# A helical minibinder against a DUF2829 protein

A single isoleucine, carried on a loop, is the landmark of this site on the DUF2829 domain-containing protein from Morganellaceae. The starting minibinder gathers side chains around it while laying its third helix across the neighboring strands.

Target sequence: MSEMNKPEVTETENKTPEHERALNPNQYKCNHVVAPENSCPWAIIQVYLGNQARRGDWDSPNEYIRLIPESTANSEGSLIYIEKCDKHGHWLPWQPTPEDIMGSDWSLLELMVFDITLGTGKYKDNSGVTGWGYYGIDNDLLSPFGTLNVIKNKTDIAKTTVFYWNERGGYNPPLFIFGVFSRESSESYQKVQELFKSKNLYITVDDITYNLGTPSSIGIDGDSSWYEGTEAQKLGAIMKQTGKTKRFYCIWR

Starting binder sequence: MSIEEEMKELIKEFIELLKEASKGRNAEEAEKLATFPPDEAHFQMTHAVSMSKYRASEGVVTEEQVQKLLSVAQRYQKALEESK

Folding the sequences together gives this model.
Amino acid sequence: MSEMNKPEVTETENKTPEHERALNPNQYKCNHVVAPENSCPWAIIQVYLGNQARRGDWDSPNEYIRLIPESTANSEGSLIYIEKCDKHGHWLPWQPTPEDIMGSDWSLLELMVFDITLGTGKYKDNSGVTGWGYYGIDNDLLSPFGTLNVIKNKTDIAKTTVFYWNERGGYNPPLFIFGVFSRESSESYQKVQELFKSKNLYITVDDITYNLGTPSSIGIDGDSSWYEGTEAQKLGAIMKQTGKTKRFYCIWR
Amino acid sequence: MSIEEEMKELIKEFIELLKEASKGRNAEEAEKLATFPPDEAHFQMTHAVSMSKYRASEGVVTEEQVQKLLSVAQRYQKALEESK
């Protein structure tokens, strides 16, 4: 009667580190997955594909889930996992609740993140109008100022052209102007228009979130959203810190 | 032939040129130009010209289309100054 076939877990031939076998995000990168749209399985798959997701039930604009950033994971021995930002802005490993798992109100986060080195410029028309932030267009009105580097874009926006605070003086209220281009299709244009017109824009900078709401107006070019009011003025004060580089988190919900 | 009539015609011309350059995608927004006070209309026109210059650098519109928009905006500015 032999039994000596199985010494206790002799893994001498398999030296694969436990970390490599435990969580490999590449195993979830596939071209198609079948799951009910807006379900938790669907949302988790989207997160593994590099998107951000949230419950409709989460009230704070800060609350969404993501994979930990690859730069964070580049420390040796770090495992890839899903983290959630809480309503206070803290990133923690995500602990899904039973309600999260059974939820049908999952959606993708419309998110842009970019670094801006804040600049300033005066309008060439002697109006006394001044702008602060990023203006990427060289024209008869303004010379370019500032710089913008896109870190993440989970929207249908193809390019950000201007992102600046404008003080027009006189009888015109000051404005925050967010100028963008869509891709070259009517469908893409409509998606970007709906993004700005139908959702509140929350901008976080210096760990403070400003709720700009929906645009006060859209420029006649159709490519710029114009925001005014108290929240826009507070953001404008931040934009005036010329020479500084700041990270802006733009979330539409 | 009044300045007021000239300004209204320039607004109409700008709206049509802007809609043509965008292939109608912004028609609703472009039509709003006619609803603004003159100073605001001019600011809107100048901003739209700026955006069209950028689109031309990306090959989305032609330089000819940009120059037509600019020409109308400049004539509007002149008429606006004369109306004051």
């Amino acid at each position: 009667m032999s039994e000596m076939n199985k010494p206790e877990v002799t893994e001498t031939e398999n030296k694969t580190p436990e970390h490599e076998r435990a969580l490999n995000p590449n195993q979830y990168k596939c071209n198609h997955v079948v799951a009910p749209e807006n379900s938790c399985p669907w949302a988790i798959i989207q997160v593994y594909l590099g998107n951000q997701a949230r419950r409709g039930d989460w009230d704070s604009p800060n609350e969404y889930i993501r994979l930990i950033p690859e730069s964070t994971a580049n420390s040796e021995g770090s495992l890839i996992y899903i983290e959630k930002c809480d309503k206070h802005g803290h990133w923690l490993p995500w602990q899904p609740t039973p309600e999260d798992i059974m939820g049908s109100d999952w959606s993708l986060l419309e998110l842009m993140v970019f670094d801006i080195t804040l600049g300033t410029g005066k309008y060439k028309d002697n109006s006394g109008v001044t702008g602060w932030g990023y203006y990427g267009i060289d024209n008869d009105l303004l010379s370019p100022f500032g710089t913008l580097n896109v870190i993440k874009n989970k929207t249908d926006i193809a390019k950000t052209t201007v992102f600046y605070w404008n003080e027009r003086g006189g009888y015109n209220p000051p404005l925050f102007i967010f100028g963008v281009f869509s891709r070259e299709s009517s469908e893409s244009y409509q998606k970007v228009q709906e993004l700005f017109k139908s959702k509140n824009l929350y901008i976080t900078v210096d760990d403070i979130t400003y709720n700009l709401g929906t645009p006060s107006s859209i420029g006649i070019d159709g490519d710029s959203s114009w925001y005014e009011g108290t929240e826009a003025q507070k953001l404008g004060a931040i934009m005036k810190q010329t020479g500084k580089t700041k990270r802006f988190y733009c979330i539409w919900r | 032939m009044s300045i007021e009539e000239e300004m209204k015609e320039l607004i109409k011309e700008f709206i049509e040129l802007l809609k043509e350059a965008s292939k109608g995608r912004n028609a609703e927004e472009a039509e709003k130009l006619a609803t603004f006070p003159p100073d605001e209309a001019h600011f809107q026109m100048t901003h739209a010209v700026s955006m069209s210059k950028y689109r031309a650098s990306e090959g989305v519109v032609t330089e000819e289309q940009v120059q037509k928009l600019l020409s109308v905006a400049q004539r509007y500015q002149k008429a606006l100054e004369e109306s004051k």

All structures and binding changes here are computed from predicted interfaces, and none is measured. The binder has 84 residues, so every residue numbered above that belongs to the target, including the landmark, Ile220. Each variant is made from the best design so far.

## Helix 3 and the Ile220 loop

The first variant combines Gln44→Arg, Met45→Ile, Tyr54→Ala and Ser57→Glu on helix 3. Gln44 lies against target Ile220 and Trp226 and hydrogen-bonds to the Ile220 backbone. Tyr54 covers Ile137, Lys159, Thr161 and Phe181, while Met45 only grazes Ile220 and Ser57 has no lasting contact.

The set is predicted to boost binding and is carried forward. Arg44 keeps the packing and bonds to Ser217 and the Ile218 backbone. Ala54 still meets Ile137 and Phe181, and the other new residues hardly engage. Salt bridges appear from binder Glu58 to Lys159 and from Arg25 to Glu184. Removing the tyrosine may let Glu58 approach, but no mutation can be credited alone.

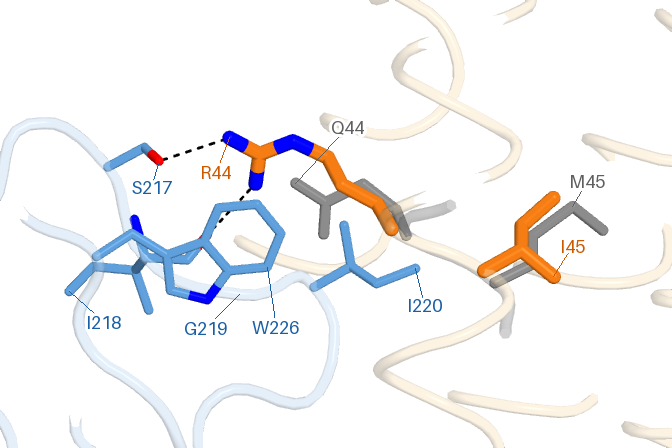
Gln44→Arg and Met45→Ile near Ser217, Ile220 and Trp226, with old side chains gray, new ones orange and target residues blue. The close-ups each come from a single predicted structure, whose polar contacts are dashed; a bond that most other predictions lack is treated as absent in the text.

Next come Asn26→Arg and Glu29→Asp on helix 2, with Arg44→Met and His47→Met on helix 3. Asn26 and Arg44 bond to the target backbone around Ile220, Glu29 pairs with Lys197, and His47 bonds to Ser224.

The modelled interaction gets much weaker, and the variant is dropped. No reliable bound arrangement emerges, so there are no new contacts to interpret. Disturbing several polar anchors at once is a plausible cause.

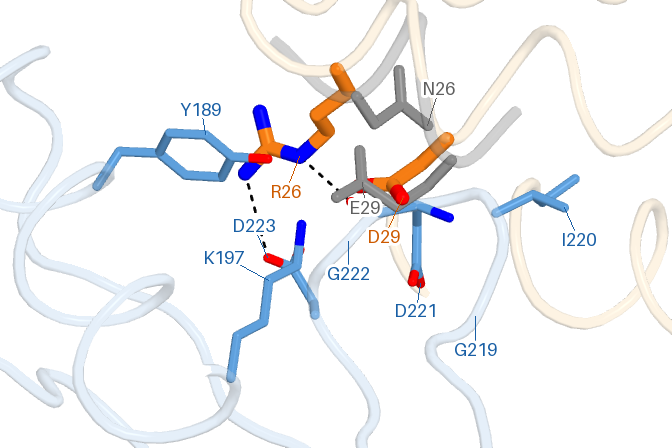
Asn26→Arg and Glu29→Asp with target Tyr189, Lys197 and the Ile220 loop.

Another variant joins Asn26→Tyr, Phe36→Tyr, Phe43→Leu and His47→Tyr. Phe43 nestles among target Tyr123, Arg168, Ile177 and Trp226, and Phe36, in a loop, brushes Ile220. Asn26 and His47 make the bonds just described.

This design is predicted to bind more weakly and is set aside. Tyr26 and Tyr47 find new packing but give up their predecessors' hydrogen bonds, and Leu43 falls short of Ile177. The added aromatic surface apparently does not repay those losses.

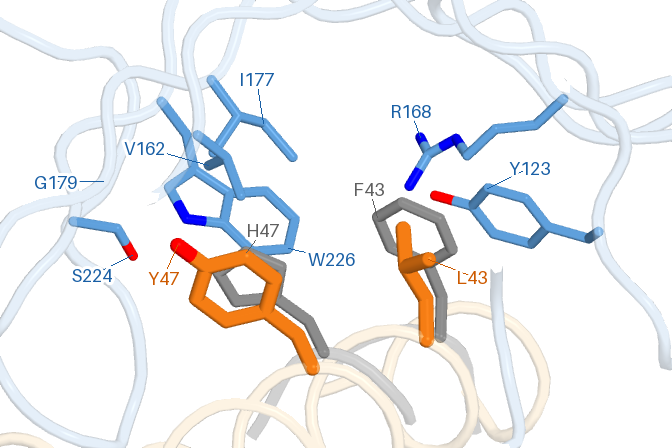
His47→Tyr and Phe43→Leu among target Tyr123, Ile177, Ser224 and Trp226.

## The Asn139 loop and the strand surface

Ser50→Gly removes a side chain in the middle of helix 3 that hydrogen-bonds to target Tyr135 and Asn139.

The mutation is expected to enhance affinity and is kept. Gly50 only skims the loop, but binder Thr46 now reaches Asn139, Phe43 reaches Asn166 and Glu29 reaches Gly222, while Ala54 leaves Ile137. Glycine usually costs helix stability, so the gain suggests that clearance here lets the binder settle better.

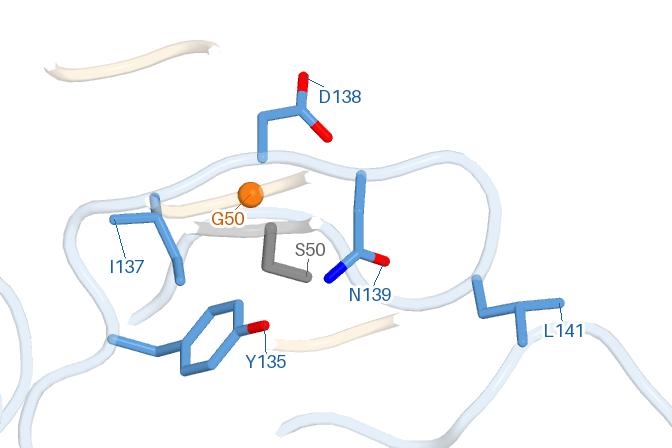
Ser50→Gly facing target Tyr135, Ile137 and Asn139.

Phe43→Ile and Arg55→Tyr alter opposite ends of helix 3. Phe43 fills the pocket by target Tyr123 and Trp226, while Arg55 rests on Phe181 and pairs with Asp223.

Together they are predicted to diminish binding sharply, and neither is retained. Ile43 scarcely reaches the pocket, and Tyr55 trades the salt bridge for a hydrogen bond. A short, branched side chain probably cannot replace the phenyl ring, though the lost charge may also matter.

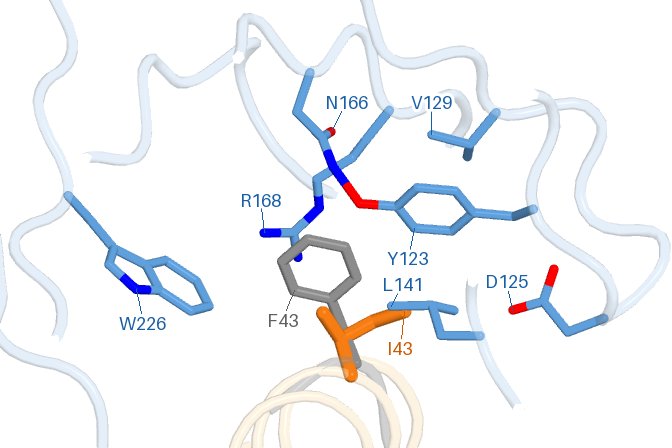
Phe43→Ile beside target Tyr123, Arg168 and Trp226.

On helix 1, Leu18→Val shortens a side chain that presses against target Ile220.

Predicted binding is essentially unchanged, and leucine stays. Val18 makes only glancing contact, perhaps tolerable because other binder residues still surround the isoleucine.

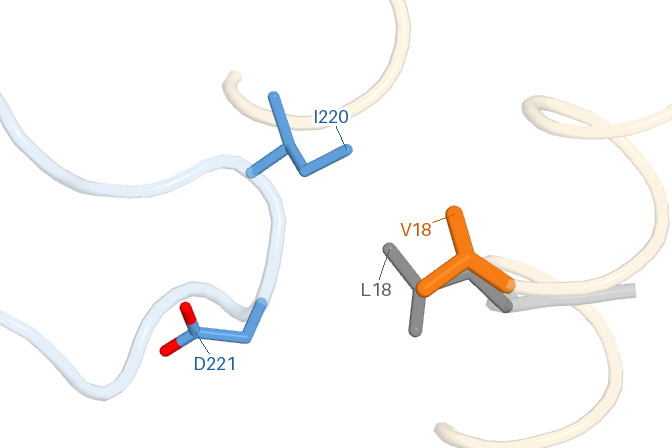
Leu18→Val near target Ile220 and Asp221.

Arg55→Lys exchanges the basic residue that lies over target Phe181 and pairs with Asp223.

The variant performs about equally in silico, so arginine remains. Lys55 reproduces both interactions, suggesting that either long side chain with a positive tip will serve.

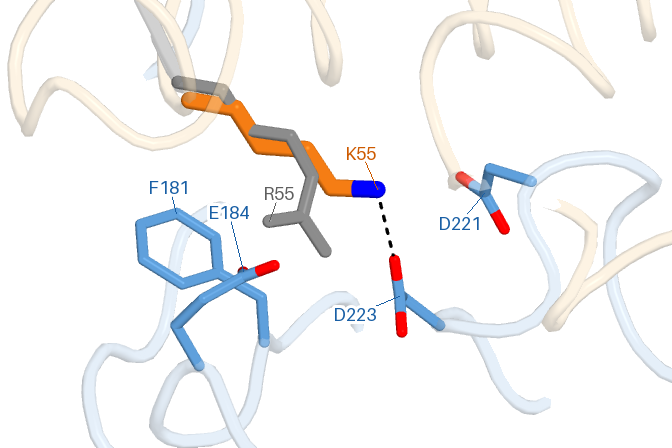
Arg55→Lys beside target Phe181 and Asp223.

## The rim around Ile220 and Arg168

Leu33→Arg, Phe36→Tyr, Glu40→Arg and Leu70→Tyr arrive together. Leu33 contacts target Ile220, and Glu40 forms a salt bridge with Arg168. Phe36 lightly touches Ile220, as Leu70 on helix 4 does Asp140.

The combination is expected to reduce affinity and is not kept. Arg33 bonds to the Ile218 backbone and Tyr70 to Asp140, but the Arg168 salt bridge disappears, along with binder Asn26's bond to Ile220. The charge reversal at position 40 is a reasonable suspect, though it is not isolated.

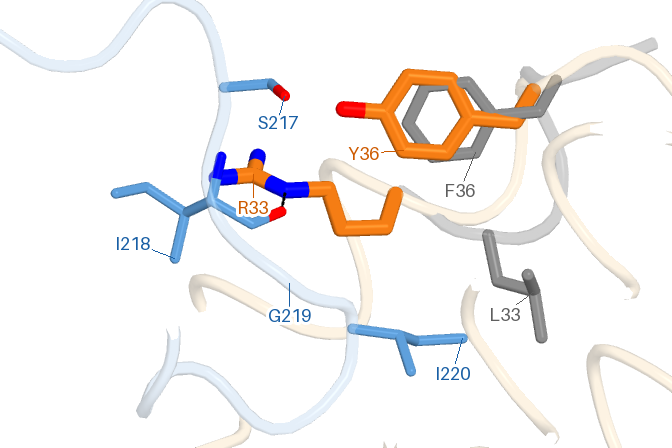
Leu33→Arg and Phe36→Tyr along target Ser217 through Ile220.

Phe14→Ser, Asn26→Asp, Phe36→Trp and Arg44→His all change residues bordering target Ile220. Phe14 and Arg44 lean on it, Asn26 bonds to its backbone, and Phe36 brushes past.

This variant greatly underperforms the best design so far in silico and is discarded. Ser14 and Trp36 make no stable contact, and His44 loses the bonds to Ser217 and Ile218. Asp26 bonds to Tyr189 but sits near the like-charged Asp223. Lost contacts and repulsion probably add together.

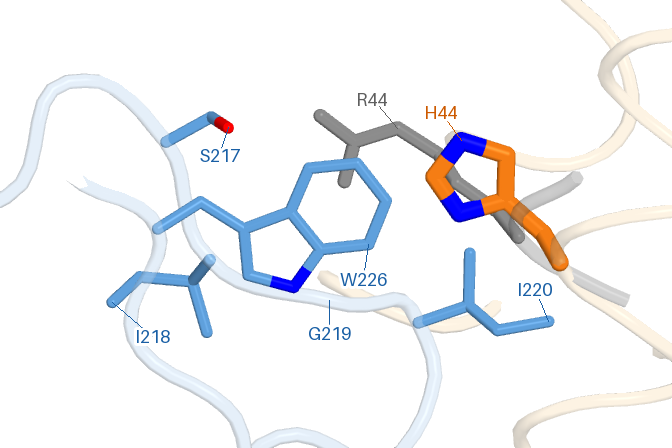
Arg44→His near target Ser217, Ile218, Ile220 and Trp226.

## The Trp226 pocket and the center of helix 3

Phe43→Tyr adds a hydroxyl to the ring in the target's Trp226 pocket, and the accompanying Gly50→Tyr places a ring where the binder just skirts Asn139.

The pair is predicted to bind far more weakly and is dropped. Tyr43 bonds to Asn166 but loses Tyr123 and Ile177. Tyr50 meets Asn139 and Leu141, while binder Thr46 loses Asn139. The hydroxyl may draw the ring out of position, and bulk at 50 may undo glycine's benefit.

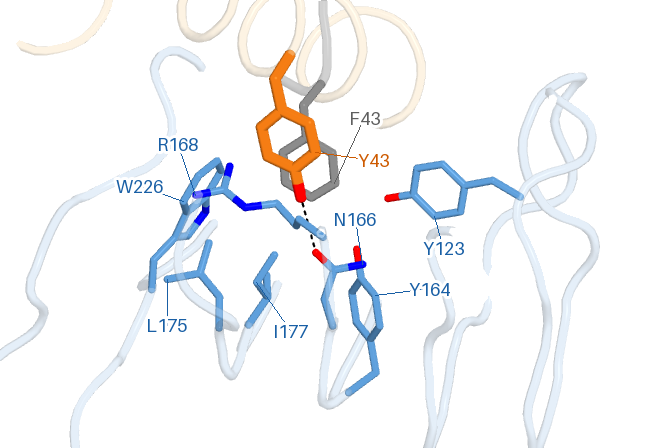
Phe43→Tyr among target Tyr123, Asn166, Ile177 and Trp226.

A related variant carries Phe43→Tyr, Arg44→Lys, Gly50→Gln and Met51→Arg. Phe43 and Arg44 flank target Trp226, Gly50 faces Asn139, and Met51 spans Ile137, Thr161, Phe181 and Asp221.

The modelled interaction gets far weaker, so none is adopted. Tyr43 behaves as before, Lys44 preserves arginine's contacts, and Gln50 bonds to the Asp140 backbone. Arg51 gains hydrogen bonds and a salt bridge to Asp221 but leaves Ile137 and Phe181. Burying polar groups strips away their water, a cost these new bonds may not cover.

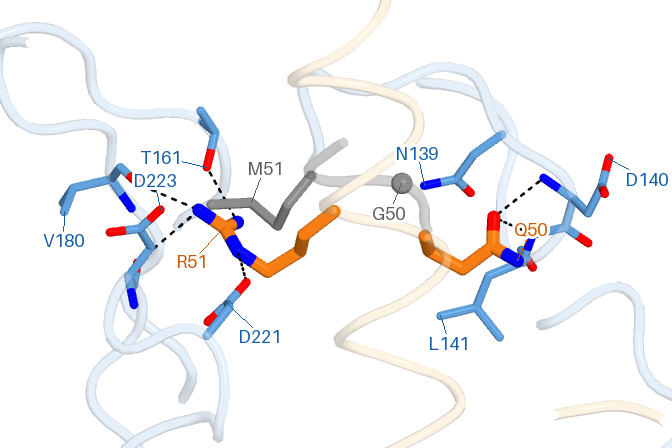
Met51→Arg and Gly50→Gln near target Asn139, Asp140, Thr161 and Asp221.

His47→Met, now alone, replaces a ring that rests on target Trp226 and currently bonds to Asp221 and Ser224.

Expected affinity holds about level, and histidine is retained. Met47 lies against Tyr135 instead, so the hydrogen bonds seem replaceable by packing. This mutation alone is therefore unlikely to explain the earlier large loss in which it took part.

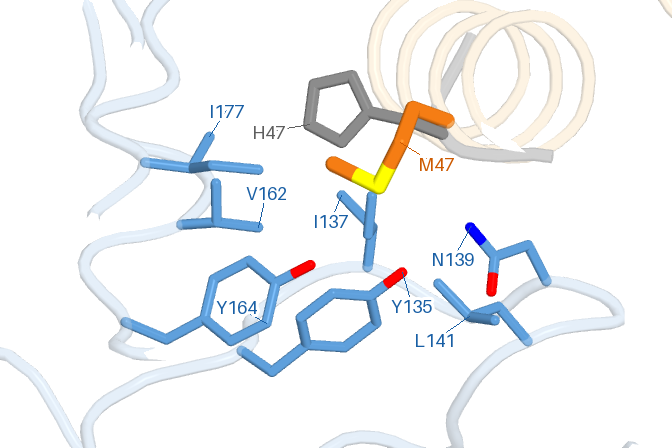
His47→Met near target Tyr135, Tyr164 and Ile177.

Leu18→Pro, Ala30→Leu, Met51→Glu and Arg55→Ser span three helices. Leu18 contacts target Ile220 and Ala30 grazes it. Met51 and Arg55 share Phe181, with Arg55 also pairing with Asp223.

These mutations are expected to reduce affinity greatly and are left behind. Leu30 gains packing on Ile220, but Pro18 loses it and may distort helix 1. Glu51 sits close to Asp221, Ser55 cannot form the salt bridge, and binder Glu29 parts from Lys197. A more negative face probably suits this acidic loop poorly.

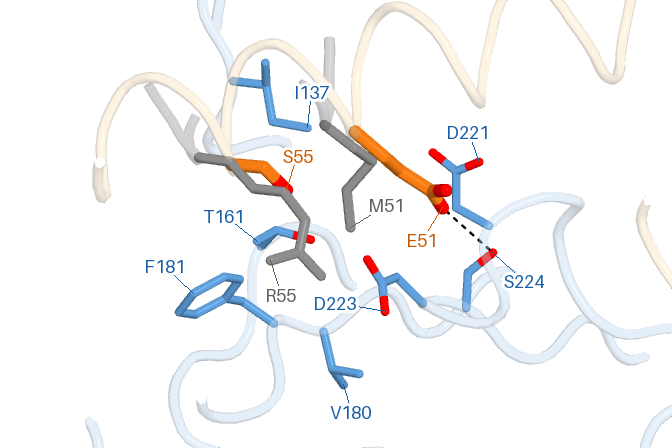
Met51→Glu and Arg55→Ser facing target Phe181, Asp221 and Asp223.

## The Leu141 edge and the adjoining strands

Lys53→Tyr on helix 3 is paired with Ala73→Leu on helix 4. Lys53 only brushes target Asp138, Asn139 and Asp140, and Ala73 has no persistent partner.

The pair is predicted to bind more tightly and becomes the best design so far. Tyr53 lies against Asn139 and bonds to Asp140, while Leu73 and binder Val49 close on Leu141. Phe43 exchanges Asn166 for Val129. Filling this loosely covered edge likely helps, though the mutations' shares are unknown.

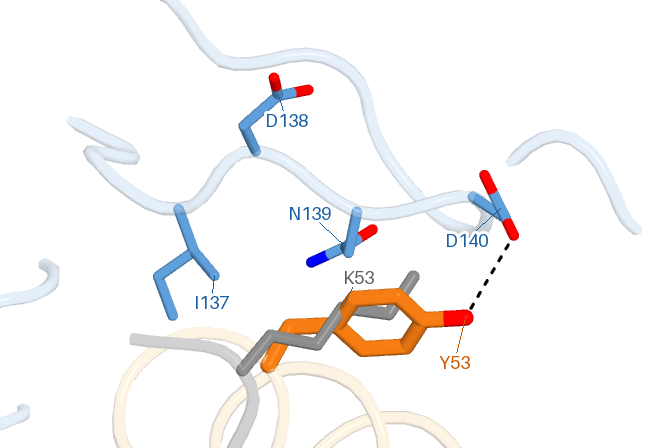
Lys53→Tyr beside target Asp138, Asn139 and Asp140.

Ala30→Val and His47→Asn follow. Ala30 is at the fringe of target Ile220, while His47 now bonds to Tyr164 and Ser224 and contacts Ile177 and Trp226.

The modelled interaction is about as strong as before, and neither is kept. Val30 remains peripheral. Asn47 bonds to Tyr123 and Tyr164 and stays on Trp226, apparently another workable arrangement for this position.

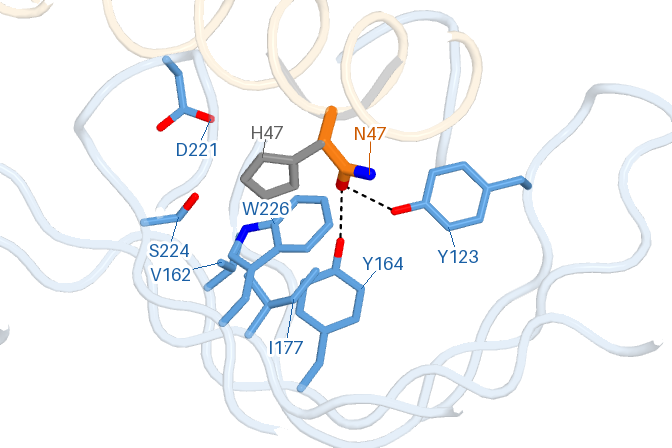
His47→Asn among target Tyr123, Tyr164, Ser224 and Trp226.

Arg44→Gln restores a starting residue, alongside Arg55→Lys. Arg44 bonds to target Ser217, and Arg55 now pairs with both Glu184 and Asp223.

Predicted binding barely moves, so both arginines stay. Gln44 bonds to the Ile220 backbone with its packing intact, and Lys55 holds Asp223. This suggests that the first variant's gain may owe little to Arg44, although the surrounding sequence has since changed.

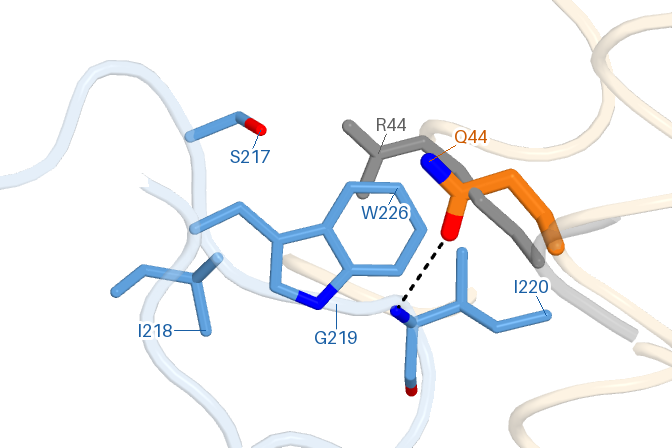
Arg44→Gln near target Ser217, Ile220 and Trp226.

Phe43→Tyr, Arg44→Ser, Met51→Ile and Glu58→Arg run along helix 3. Phe43 and Arg44 contact target Trp226, Met51 now lies against Asp221 and Asp223, and Glu58 pairs with Lys159.

The set is predicted to diminish binding substantially and is rejected. Tyr43 again bonds to Asn166 while losing pocket contacts, and Ser44 does not reach Trp226. Ile51 meets Phe181, but the salt bridges to Lys159 and Arg168 vanish. Any of these losses could contribute.

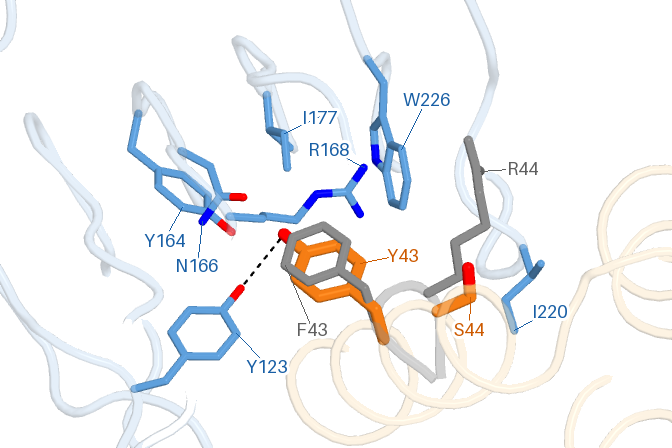
Phe43→Tyr and Arg44→Ser with target Asn166, Arg168, Ile220 and Trp226.

## The whole interface

The best design overall carries Gln44→Arg, Met45→Ile, Ser50→Gly, Lys53→Tyr, Tyr54→Ala, Ser57→Glu and Ala73→Leu. It far outperforms the starting design in silico, and its interface is predicted with confidence.

Final binder sequence: MSIEEEMKELIKEFIELLKEASKGRNAEEAEKLATFPPDEAHFRITHAVGMSYARAEEGVVTEEQVQKLLSVLQRYQKALEESK

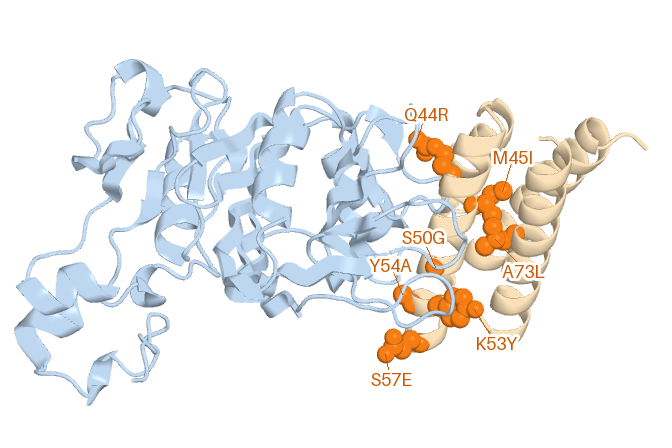
The final complex, with the target pale blue, the binder pale orange and side chains that differ from the start as orange spheres.

The predictions favor a hydrophobic collar around target Ile220, built from binder Phe14, Leu18, Leu33 and Ala48, with Asn26 bonding to the loop backbone. Beside Trp226 they favor phenylalanine at 43: every variant with leucine, isoleucine or tyrosine there underperforms, although each carries other mutations. Nearby positions are more forgiving, accepting arginine or glutamine at 44 and histidine, methionine or asparagine at 47.

Against the Asn139 loop, the clearest computed preference is for glycine at 50, the only gain traced to a single mutation. Tyr53 and Leu73 together cover the adjoining edge, and a small residue at 54 accompanies Glu58's pairing with target Lys159. The favored designs also match Glu29 to Lys197, Glu40 to Arg168, and arginine or lysine at 55 to Asp223.

On the evidence of combined mutations, the predictions argue against bulk at 50, charge in place of Met51, acidic residues near target Asp221 and Asp223, and reversing the charges in existing salt bridges. They generally favor preserving close hydrophobic packing over adding hydrogen bonds at its expense.